Mutations in a minibinder against Gemmobacter dihydrodipicolinate reductase

The surface covered by the binder consisted of strands bearing aromatic and aliphatic side chains, bordered by loops rich in acidic residues. It belonged to dihydrodipicolinate reductase from Gemmobacter, and the sequence used may represent one domain of the protein. The binder was a 72-residue minibinder that presented two helices and their connecting loop.

Target: MRIVRHATRPALTALVALLPGAAWAEDRPALSAEAFEALTEGRIMDHFEAGGRYGAEEYLPGRRVIWQDAEGCMTGRWFEAGGLICFVYDGQEGSWCWTYHPDAEGLTARLDGDPAARPILLRPSALPLSCPQESPLS

Starting design: QRPVTASEIWDELAEIRREVFRESGGKLSTRDFQLLIRKLVKALANGELTAEEVLEQFRRQIEEWERAARAQ

Modelled complex:
């Protein structure tokens, strides 16, 4: 008789012992809406892809935002939907939804929470937004 | 036939983008997709392009990006 089937395997693996503090090799868990709000409200975050800054977002009370890029500034707001943090902007159709993950210097954002998307890195900005009065949407 | 709205185009572009990201394995720029979609939807809303032209330009640009990514 040999049957050790009742000896259920440990459902847990000990693979967790690989690289304790191999910091940021993988995304940390996504922030809740409340945690994202606490980390961003009152700040301006520069946005980078592949080392290039392409825009900045100011996070205002009441989950309001101002986005600035090469085309100008847009006002908008964010909300939580389906476990994602979603942004809508005045004068633009649709929404942009993300997961946000803490990293060593700020946040890593994944579009639609998709690990296959290139990460967007958010870093605290030293500069205020510079918004022209002429919006391309007006 | 019903006219295609900017919102309906947005939904279709977003679905195509999600599929392309999955297939690319991280080779395609998130920023470039965002800028392309914003540009095309704005052109539709301004009457500069029809819905058909928006979808055609989007698909053509995606094909160019995929070709460039394979050549790397």
């Amino acid at each position: 008789m040999r049957i050790v089937r009742h000896a259920t395997r440990p459902a847990l693996t000990a693979l967790v012992a690989l690289l304790p503090g191999a910091a940021w090799a993988e995304d940390r868990p996504a922030l809740s809406a409340e945690a994202f709000e606490a980390l961003t409200e009152g700040r301006i975050m520069d946005h980078f892809e592949a080392g290039g800054r392409y825009g900045a977002e100011e996070y205002l009370p009441g989950r309001r935002v101002i986005w600035q890029d090469a085309e100008g500034c847009m006002t908008g707001r964010w909300f939580e939907a389906g476990g994602l943090i979603c942004f809508v902007y005045d004068g633009q159709e649709g929404s942009w939804c993300w997961t946000y993950h803490p990293d060593a210097e700020g946040l890593t954002a994944r579009l639609d929470g998709d690990p296959a998307a290139r990460p967007i890195l958010l870093r605290p900005s030293a500069l205020p937004l510079s918004c022209p009065q002429e919006s391309p949407l007006s | 036939q019903r006219p295609v709205t900017a919102s309906e185009i947005w939904d279709e572009l977003a679905e195509i983008r999600r599929e392309v990201f999955r297939e690319s394995g991280g080779k395609l720029s998130t920023r470039d997709f965002q800028l392309l979609i914003r540009k095309l939807v704005k052109a539709l809303a301004n009457g500069e392009l029809t819905a058909e032209e928006v979808l055609e330009q989007f698909r053509r640009q995606i094909e160019e990006w995929e070709r460039a990514a394979r050549a790397q």

All structures and all gains or losses in binding came from computation, not experiment. At the start, the binder's first helix lay along target residues E93 to W96 and reached L111 and D112, while its loop met the target's R118. Its second helix ran from the target's E49 across W98 and W96 toward D69 and E71. In each round, a script made two mutations in the working design, the best one so far, and the variant was compared with that design.

Round 1. The binder was changed from G to A at position 25 and from T to V at position 30. G25, in the loop, had grazed the target's A116. T30, early in the second helix, had packed against the target's W98, L111 and I120 and formed hydrogen bonds with E49 and the backbone of R118. The pair was predicted to boost binding and was carried forward. V30 lost the bond to R118 but kept the packing and the backbone bond to E49, while A25 still only grazed A116. Valine replaces threonine's hydroxyl with a methyl group, which plausibly suited these nonpolar neighbors, although neither mutation was tested alone.

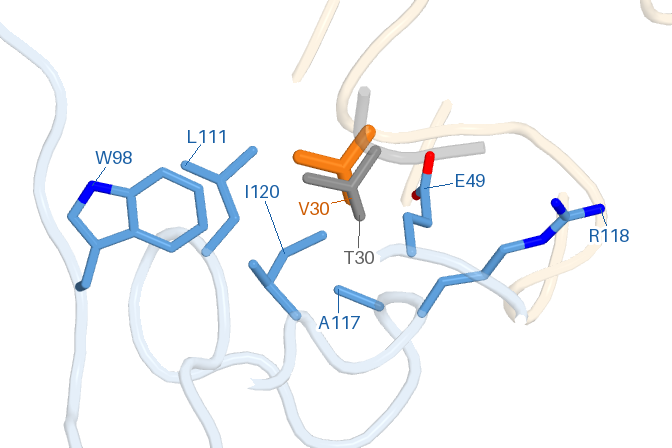
T to V at position 30 near target E49, W98, L111, R118 and I120, with the old side chain gray, the new one orange and target residues blue. The close-ups each come from a single predicted structure, whose polar contacts are dashed; the text goes by what most predictions agree on, which may be fewer bonds.

Round 2. The mutations were A to L at position 6, in the first helix, and R to Q at position 38, in the second. A6 had lightly touched the target's E93, and R38 had formed salt bridges with its D69 and E71. The variant was computed to be strongly unfavorable and was discarded. It had no reliable pose from which to read contacts. Glutamine is shorter than arginine and uncharged, so loss of the salt bridges was a likely cause, though the larger L6 may have contributed.

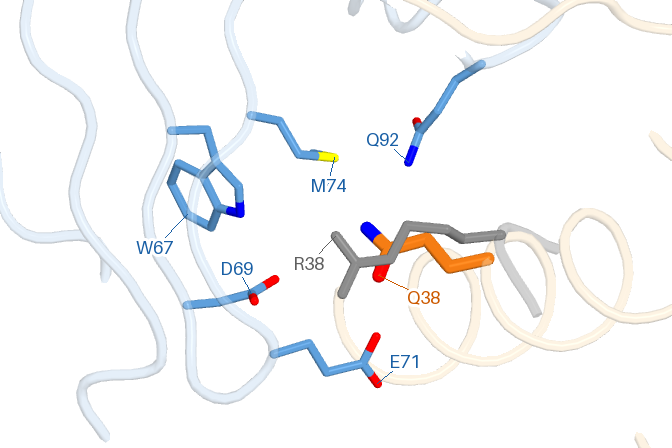
R to Q at position 38, with target D69, E71 and M74.

Round 3. In the binder's loop, K to R at position 27 was combined with L to A at position 28. The backbone of K27 had hydrogen-bonded to the target's R118, which L28 barely reached. These mutations were predicted to diminish binding and were not kept. R27 retained the backbone bond, and A28 brushed the target's E49 and R118. Elsewhere, binder G26 lost its backbone bond to target A116, and binder R31 lost its salt bridge to target D69. Removing the leucine may have loosened the loop, but its effect could not be separated from that of R27.

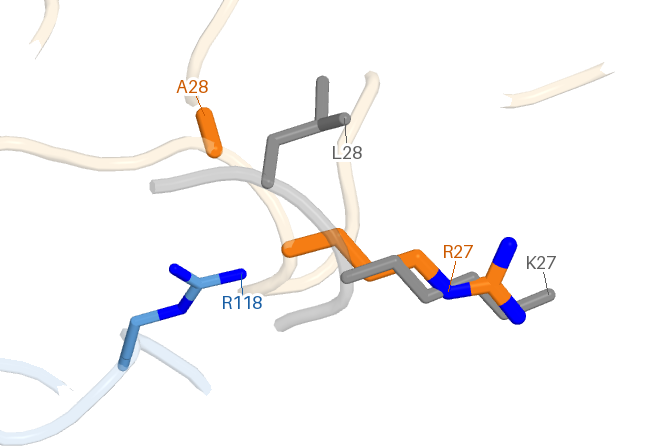
K to R at position 27 and L to A at position 28, with target R118.

Round 4. This round introduced R to K at position 17, in the first helix, and V to A at position 30. R17 had packed on the target's W96 and L111 and paired with D112, while V30 sat against W98, L111 and I120. Binding was predicted to diminish sharply, and the working design stood. The variant could not be placed on the target with confidence. Alanine probably left the hydrophobic patch underfilled, and lysine, though still positive, lacks arginine's reach and flat guanidinium group.

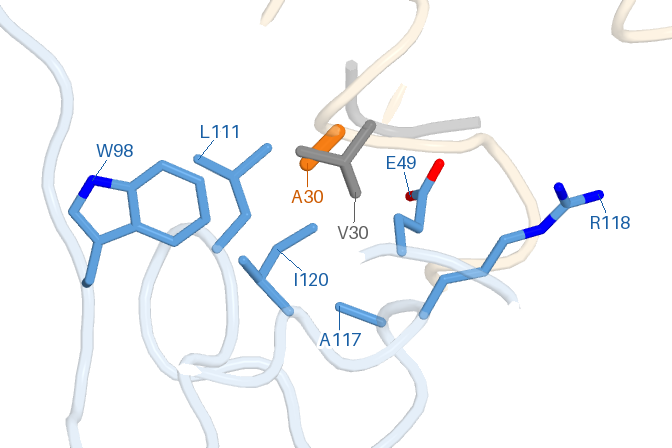
V to A at position 30, with target W98, L111 and I120.

Round 5. The binder received A to K at position 6 and I to L at position 37. A6 had lain at the edge of the target's E93, and I37, in the second helix, had packed on W96. The combination was computed to be unfavorable and was dropped. K6 made no lasting contact despite the nearby acid, and L37 only skimmed the target's Q92 and W96. Binder W10 also lost its packing on target G94 and S95. Leucine branches farther from the backbone than isoleucine and may have fitted the tryptophan less well.

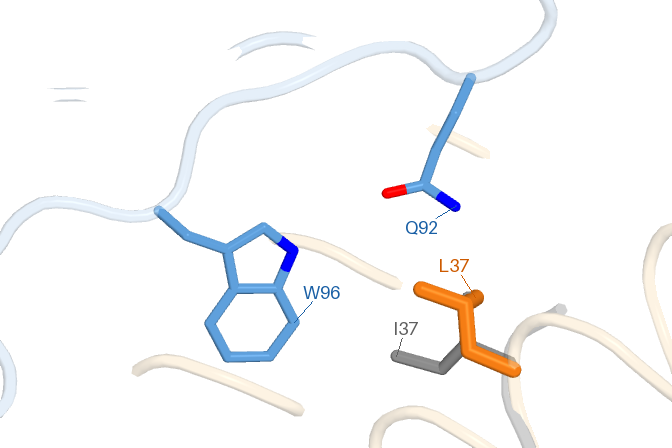
I to L at position 37, with target Q92 and W96.

Round 6. E to I at position 12 accompanied R to P at position 31. E12, in the first helix, had no steady contact with the target. R31 had made a backbone hydrogen bond to the target's E49, packed on Y54 and formed a salt bridge with D69. The calculation was strongly unfavorable, so neither mutation was retained. I12 stayed clear of the target. P31 packed on E49, Y54 and I120 but made neither polar interaction, and binder V30 lost contact with target I120. Proline has no backbone NH to donate, which probably disrupted the anchoring of the second helix on E49.

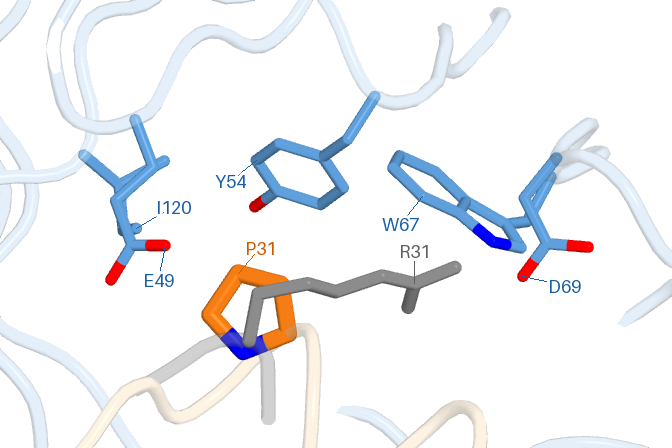
R to P at position 31, with target E49, Y54, D69 and I120.

Round 7. The substitutions were A to N at position 6 and A to V at position 25. These alanines had made only glancing contact with the target's E93 and A116, respectively. A large drop in binding was predicted, and the variant was rejected. No dependable pose emerged, and such marginal contacts did not explain the result. Asparagine is a poorer helix former than alanine, and the branched valine may have strained the loop, but both explanations were speculative.

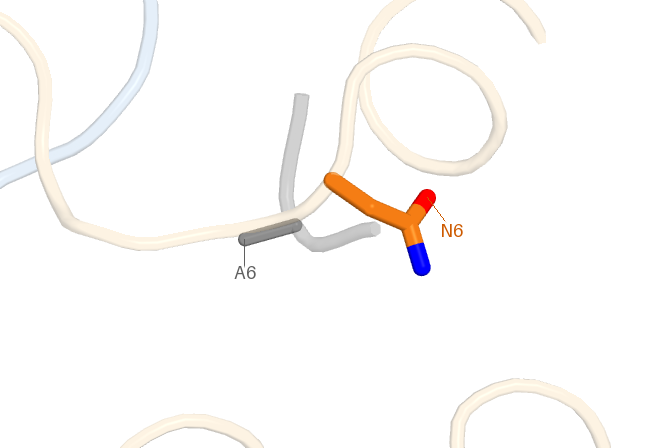
A to N at position 6, with no target residue close enough to be drawn.

Round 8. Neighboring sites in the second helix were mutated, F to E at position 33 and Q to N at position 34. F33 had just touched the target's W96, whereas Q34 had packed on both W96 and W98. This pair was computed to be highly unfavorable and was set aside. Its placement on the target was uncertain. The shorter asparagine may not have spanned the tryptophans, and glutamate put a charge where a phenyl ring may have supported the binder's own core.

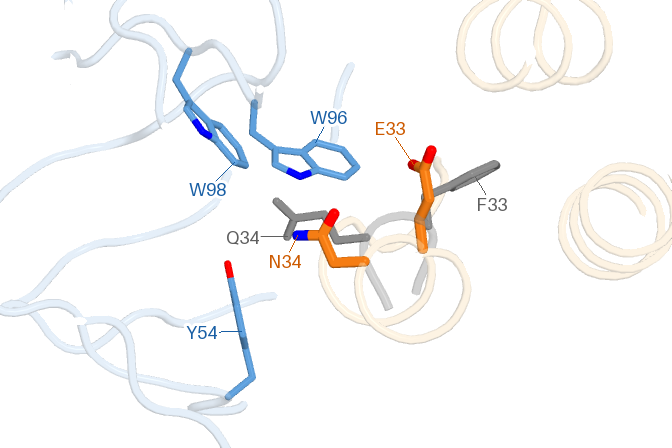
F to E at position 33 and Q to N at position 34, with target Y54, W96 and W98.

Round 9. The changes were W to D at position 10 and R to K at position 31. W10, in the first helix, had rested on the target's E93, G94 and S95, and R31 had engaged E49, Y54 and D69. Together they were predicted to diminish binding greatly and were discarded. The model gave no trustworthy pose. Lysine preserved the charge at position 31, so the likelier cause was the exchange of a broad ring for a small acid beside the acidic E93.

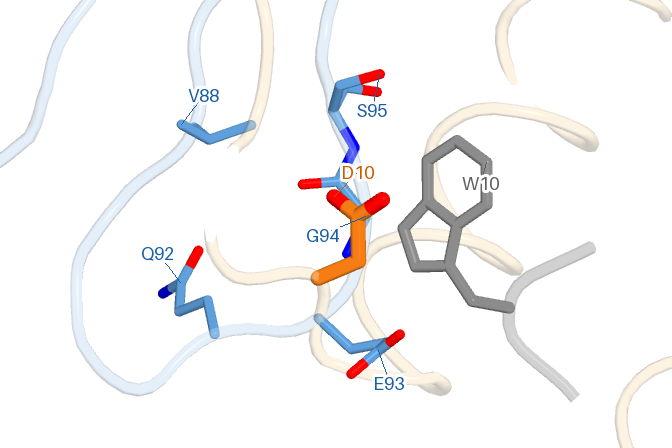
W to D at position 10, with target Q92, E93, G94 and S95.

Round 10. S to K at position 7 was paired with R to Q at position 31. S7, in the first helix, had barely met the target's E93, while R31 held its contacts with E49, Y54 and D69. Predicted binding was essentially unchanged, and the working design remained in place. K7 stayed at the fringe of E93. Q31 gave up the salt bridge but kept the backbone bond to E49 and the packing on Y54. This suggested that the charge at position 31 was dispensable, and that the proline in round 6 had more likely hurt through the backbone.

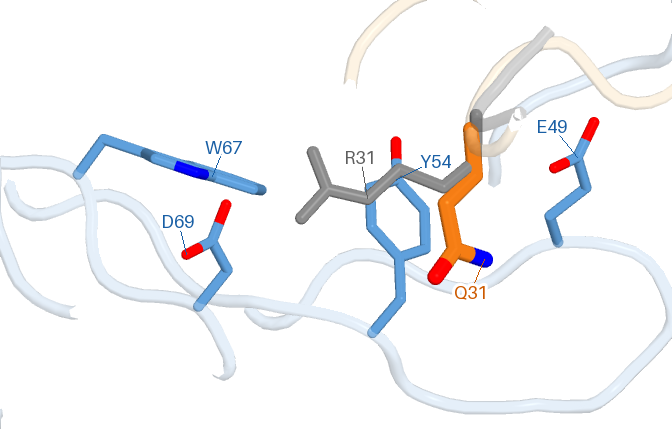
R to Q at position 31, with target E49, Y54 and D69.

Round 11. The binder was altered from G to Y at position 26 and from Q to L at position 34. G26 had used its backbone to hydrogen-bond with the target's A116 and R118, and Q34 had lain across W96 and W98. The result was computed to be very unfavorable, and the variant was not pursued. No convincing complex was obtained. Glycine permits backbone angles that tyrosine disfavors, so the loop may have been distorted. Leucine, although hydrophobic, may also have been the wrong shape for the tryptophans.

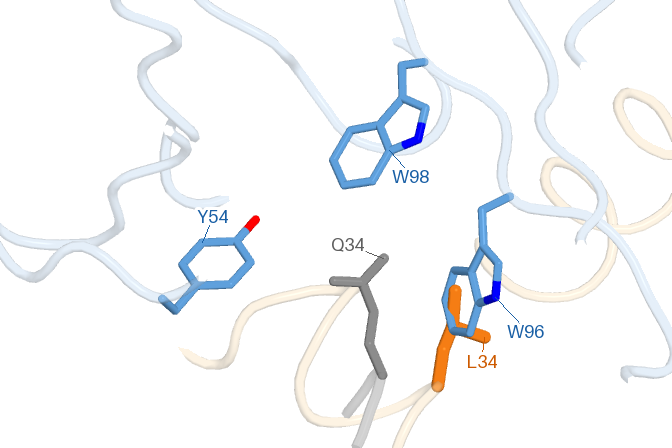
Q to L at position 34, with target Y54, W96 and W98.

Round 12. The second helix received Q to E at position 34 and R to W at position 38. Q34 had packed on the target's W96 and W98, and R38 had paired with D69 and E71. The mutations were predicted to diminish binding severely and were abandoned. The binding geometry could not be established. Adding an acid while removing a base probably worked against this negatively charged surface, and tryptophan could not replace the salt bridges.

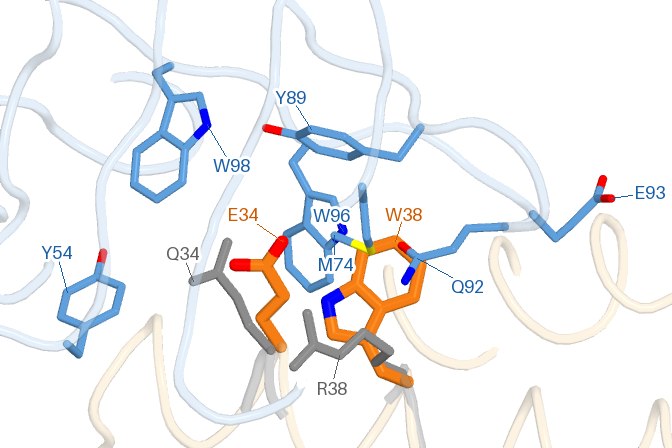
Q to E at position 34 and R to W at position 38, with target M74, Q92, W96 and W98.

Round 13. S to Q at position 7 was made alongside K to R at position 27. S7 had only brushed the target's E93, and K27 had bonded to R118 through its backbone. This variant was predicted to boost binding substantially and became the working design. Q7 formed a hydrogen bond to the backbone of the target's G94, while R27 kept the existing bond. Glutamine seemed to offer reach that serine lacked, with an amide suited to exposed backbone. The new bond made Q7 the more plausible contributor, though it was not isolated.

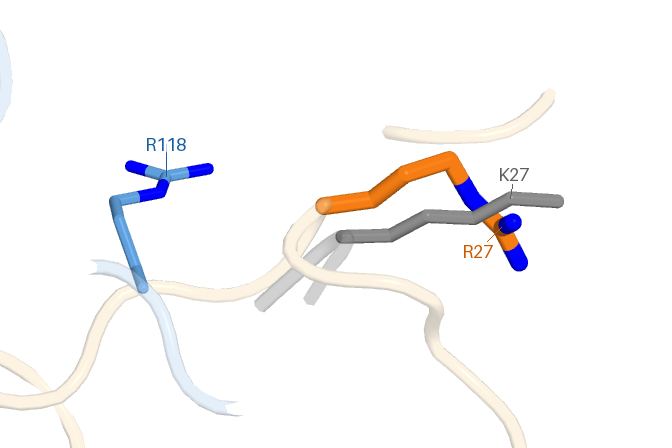
K to R at position 27, with target R118.

Round 14. The mutations were A to P at position 25 and A to K at position 45. A25 had grazed the target's A116, and A45, late in the second helix, had no persistent contact. The pair was computed to be favorable, and both were adopted. P25 remained marginal to A116. K45 packed on the target's E93, formed a salt bridge with it and hydrogen-bonded to the backbone of G91. A long, positive side chain apparently extended the interface along this acidic loop, while proline may have stiffened the binder's own loop.

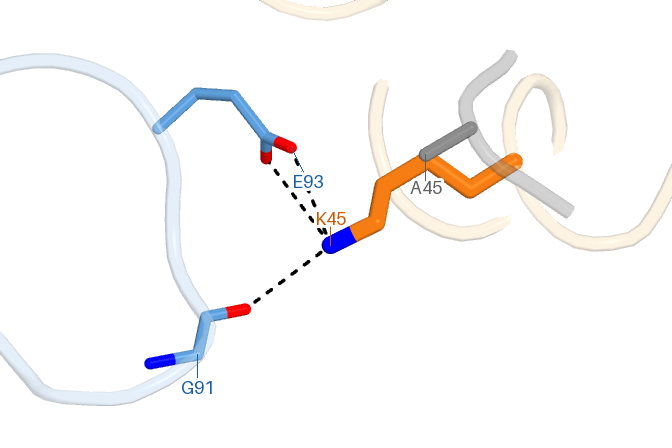
A to K at position 45, with target G91 and E93.

Round 15. S to A at position 29 was combined with K to G at position 45. S29, just before the second helix, had hydrogen-bonded to the target's E49, and K45 had engaged G91 and E93. Binding was predicted to diminish markedly, so the working design was retained. A29 merely brushed the target's E49 and R118, and G45 made no stable contact. Binder Q7 and W10 also lost their hydrogen bonds to the target backbone at G94 and E93. Polar anchors had gone from both ends of the second helix, and either loss could have mattered.

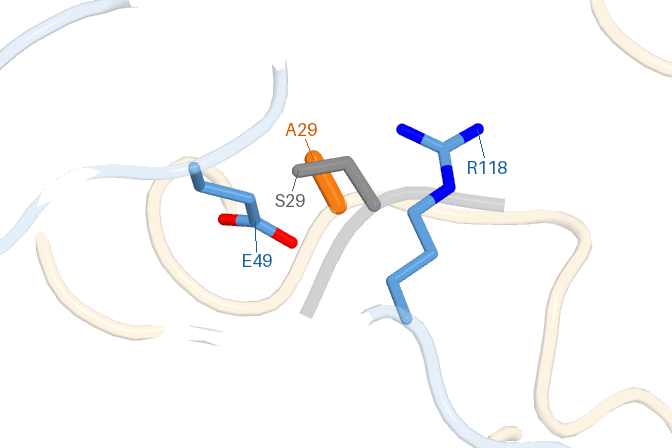
S to A at position 29, with target E49 and R118.

Round 16. Q to K at position 34 was tested with K to G at position 45. Q34 had covered the target's W96 and W98, and K45 had held G91 and E93. This combination was computed to be strongly unfavorable and was not kept. K34 packed on W96 but no longer on W98, and G45 was again out of contact. Binder Q7 and W10 lost the same bonds as in round 15, suggesting that K45 helped to seat the first helix on the target loop. Glycine may also have weakened the second helix.

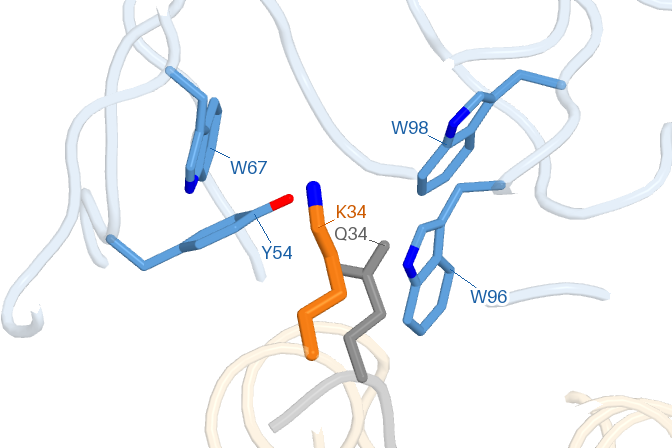
Q to K at position 34, with target Y54, W96 and W98.

Round 17. The binder was changed from R to Q at position 17 and from L to E at position 28. R17 had packed on the target's L111 and paired with D112, and L28 had lightly touched R118. The predicted effect was to diminish binding, and the variant was dropped. Q17 lost the salt bridge and only skimmed the target's W96 and L111, while E28 grazed E49 and R118 without forming an ion pair. Binder Q7 and W10 also lost their hydrogen bonds to the target. The first helix probably depended on R17, although replacing L28 had also accompanied a decline in round 3.

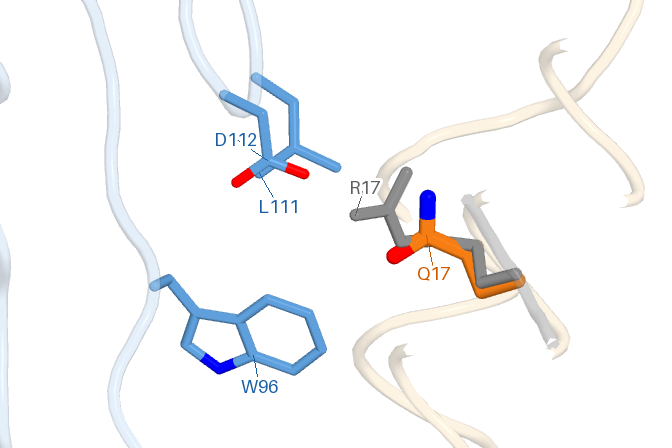
R to Q at position 17, with target W96, L111 and D112.

Round 18. The loop received P to A at position 25 and R to E at position 27. P25 had barely contacted the target's A116, and the backbone of R27 had bonded to R118. The pair was computed to be about neutral, leaving the working design unchanged. A25 packed on A116 and E27 kept the backbone bond, while binder R18 lost its salt bridge to target D112. Tolerance of a charge reversal fitted a contact made through the backbone. Unless the two changes offset each other, the result also pointed to Q7 and K45 as the main sources of the gains in rounds 13 and 14.

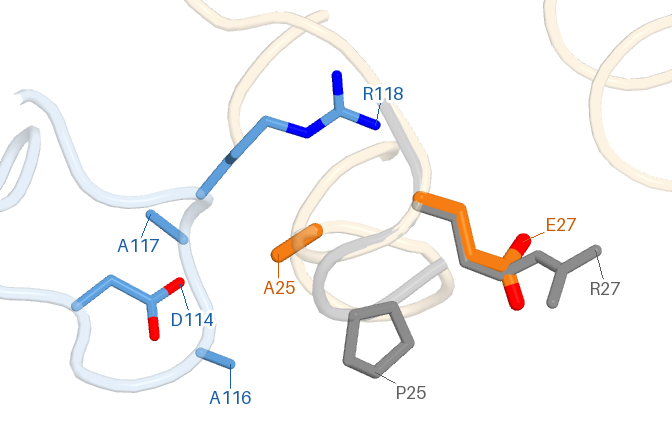
P to A at position 25 and R to E at position 27, with target D114, A116, A117 and R118.

The best design overall came from round 14. It had a confidently modelled interface and was predicted to bind far better than the start. Its net mutations were S to Q at position 7, G to P at position 25, K to R at position 27, T to V at position 30 and A to K at position 45.

Final design: QRPVTAQEIWDELAEIRREVFRESPGRLSVRDFQLLIRKLVKALKNGELTAEEVLEQFRRQIEEWERAARAQ

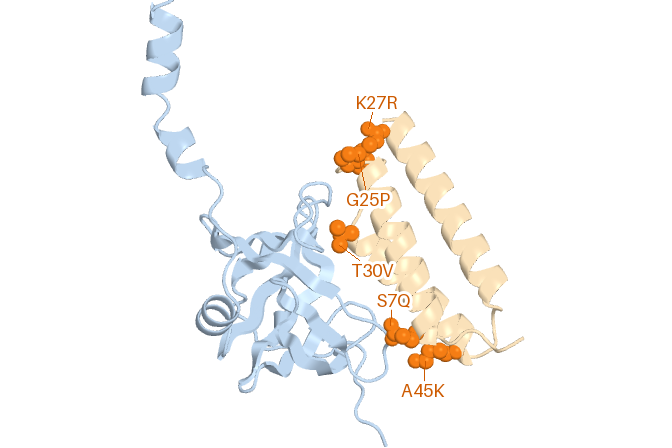
The final complex, with the target pale blue, the binder pale orange and side chains that differ from the start shown as orange spheres.

Because mutations were always paired, preferences at single positions remained inferences. At the center of the interface, the predictions favored a compact, branched side chain such as V30 against the target's W98, L111 and I120, with binder Q34 across W96 and W98 and binder I37 on W96. Around this center, they favored long, positive binder residues facing the target's acids: R17 at D112, R38 at D69 and E71, and K45 at E93. The target loop from E93 to S95 was best matched by the broad ring of W10 and the hydrogen-bonding amide of Q7. The target's E49 called for the hydroxyl of S29 and free backbone NH groups at positions 30 and 31, while its A116 and R118 were served by the binder's loop backbone, with glycine at position 26.

The predictions left some latitude at binder positions 25, 27 and 31, but argued against valine at 25 and proline at 31. They also argued against shrinking W10 or V30, removing the charge at positions 17, 38 or 45, and placing acids at positions 10, 33 or 34. Every variant that replaced A6, L28 or Q34 was computed to be unfavorable, so the predictions favored leaving those residues in place.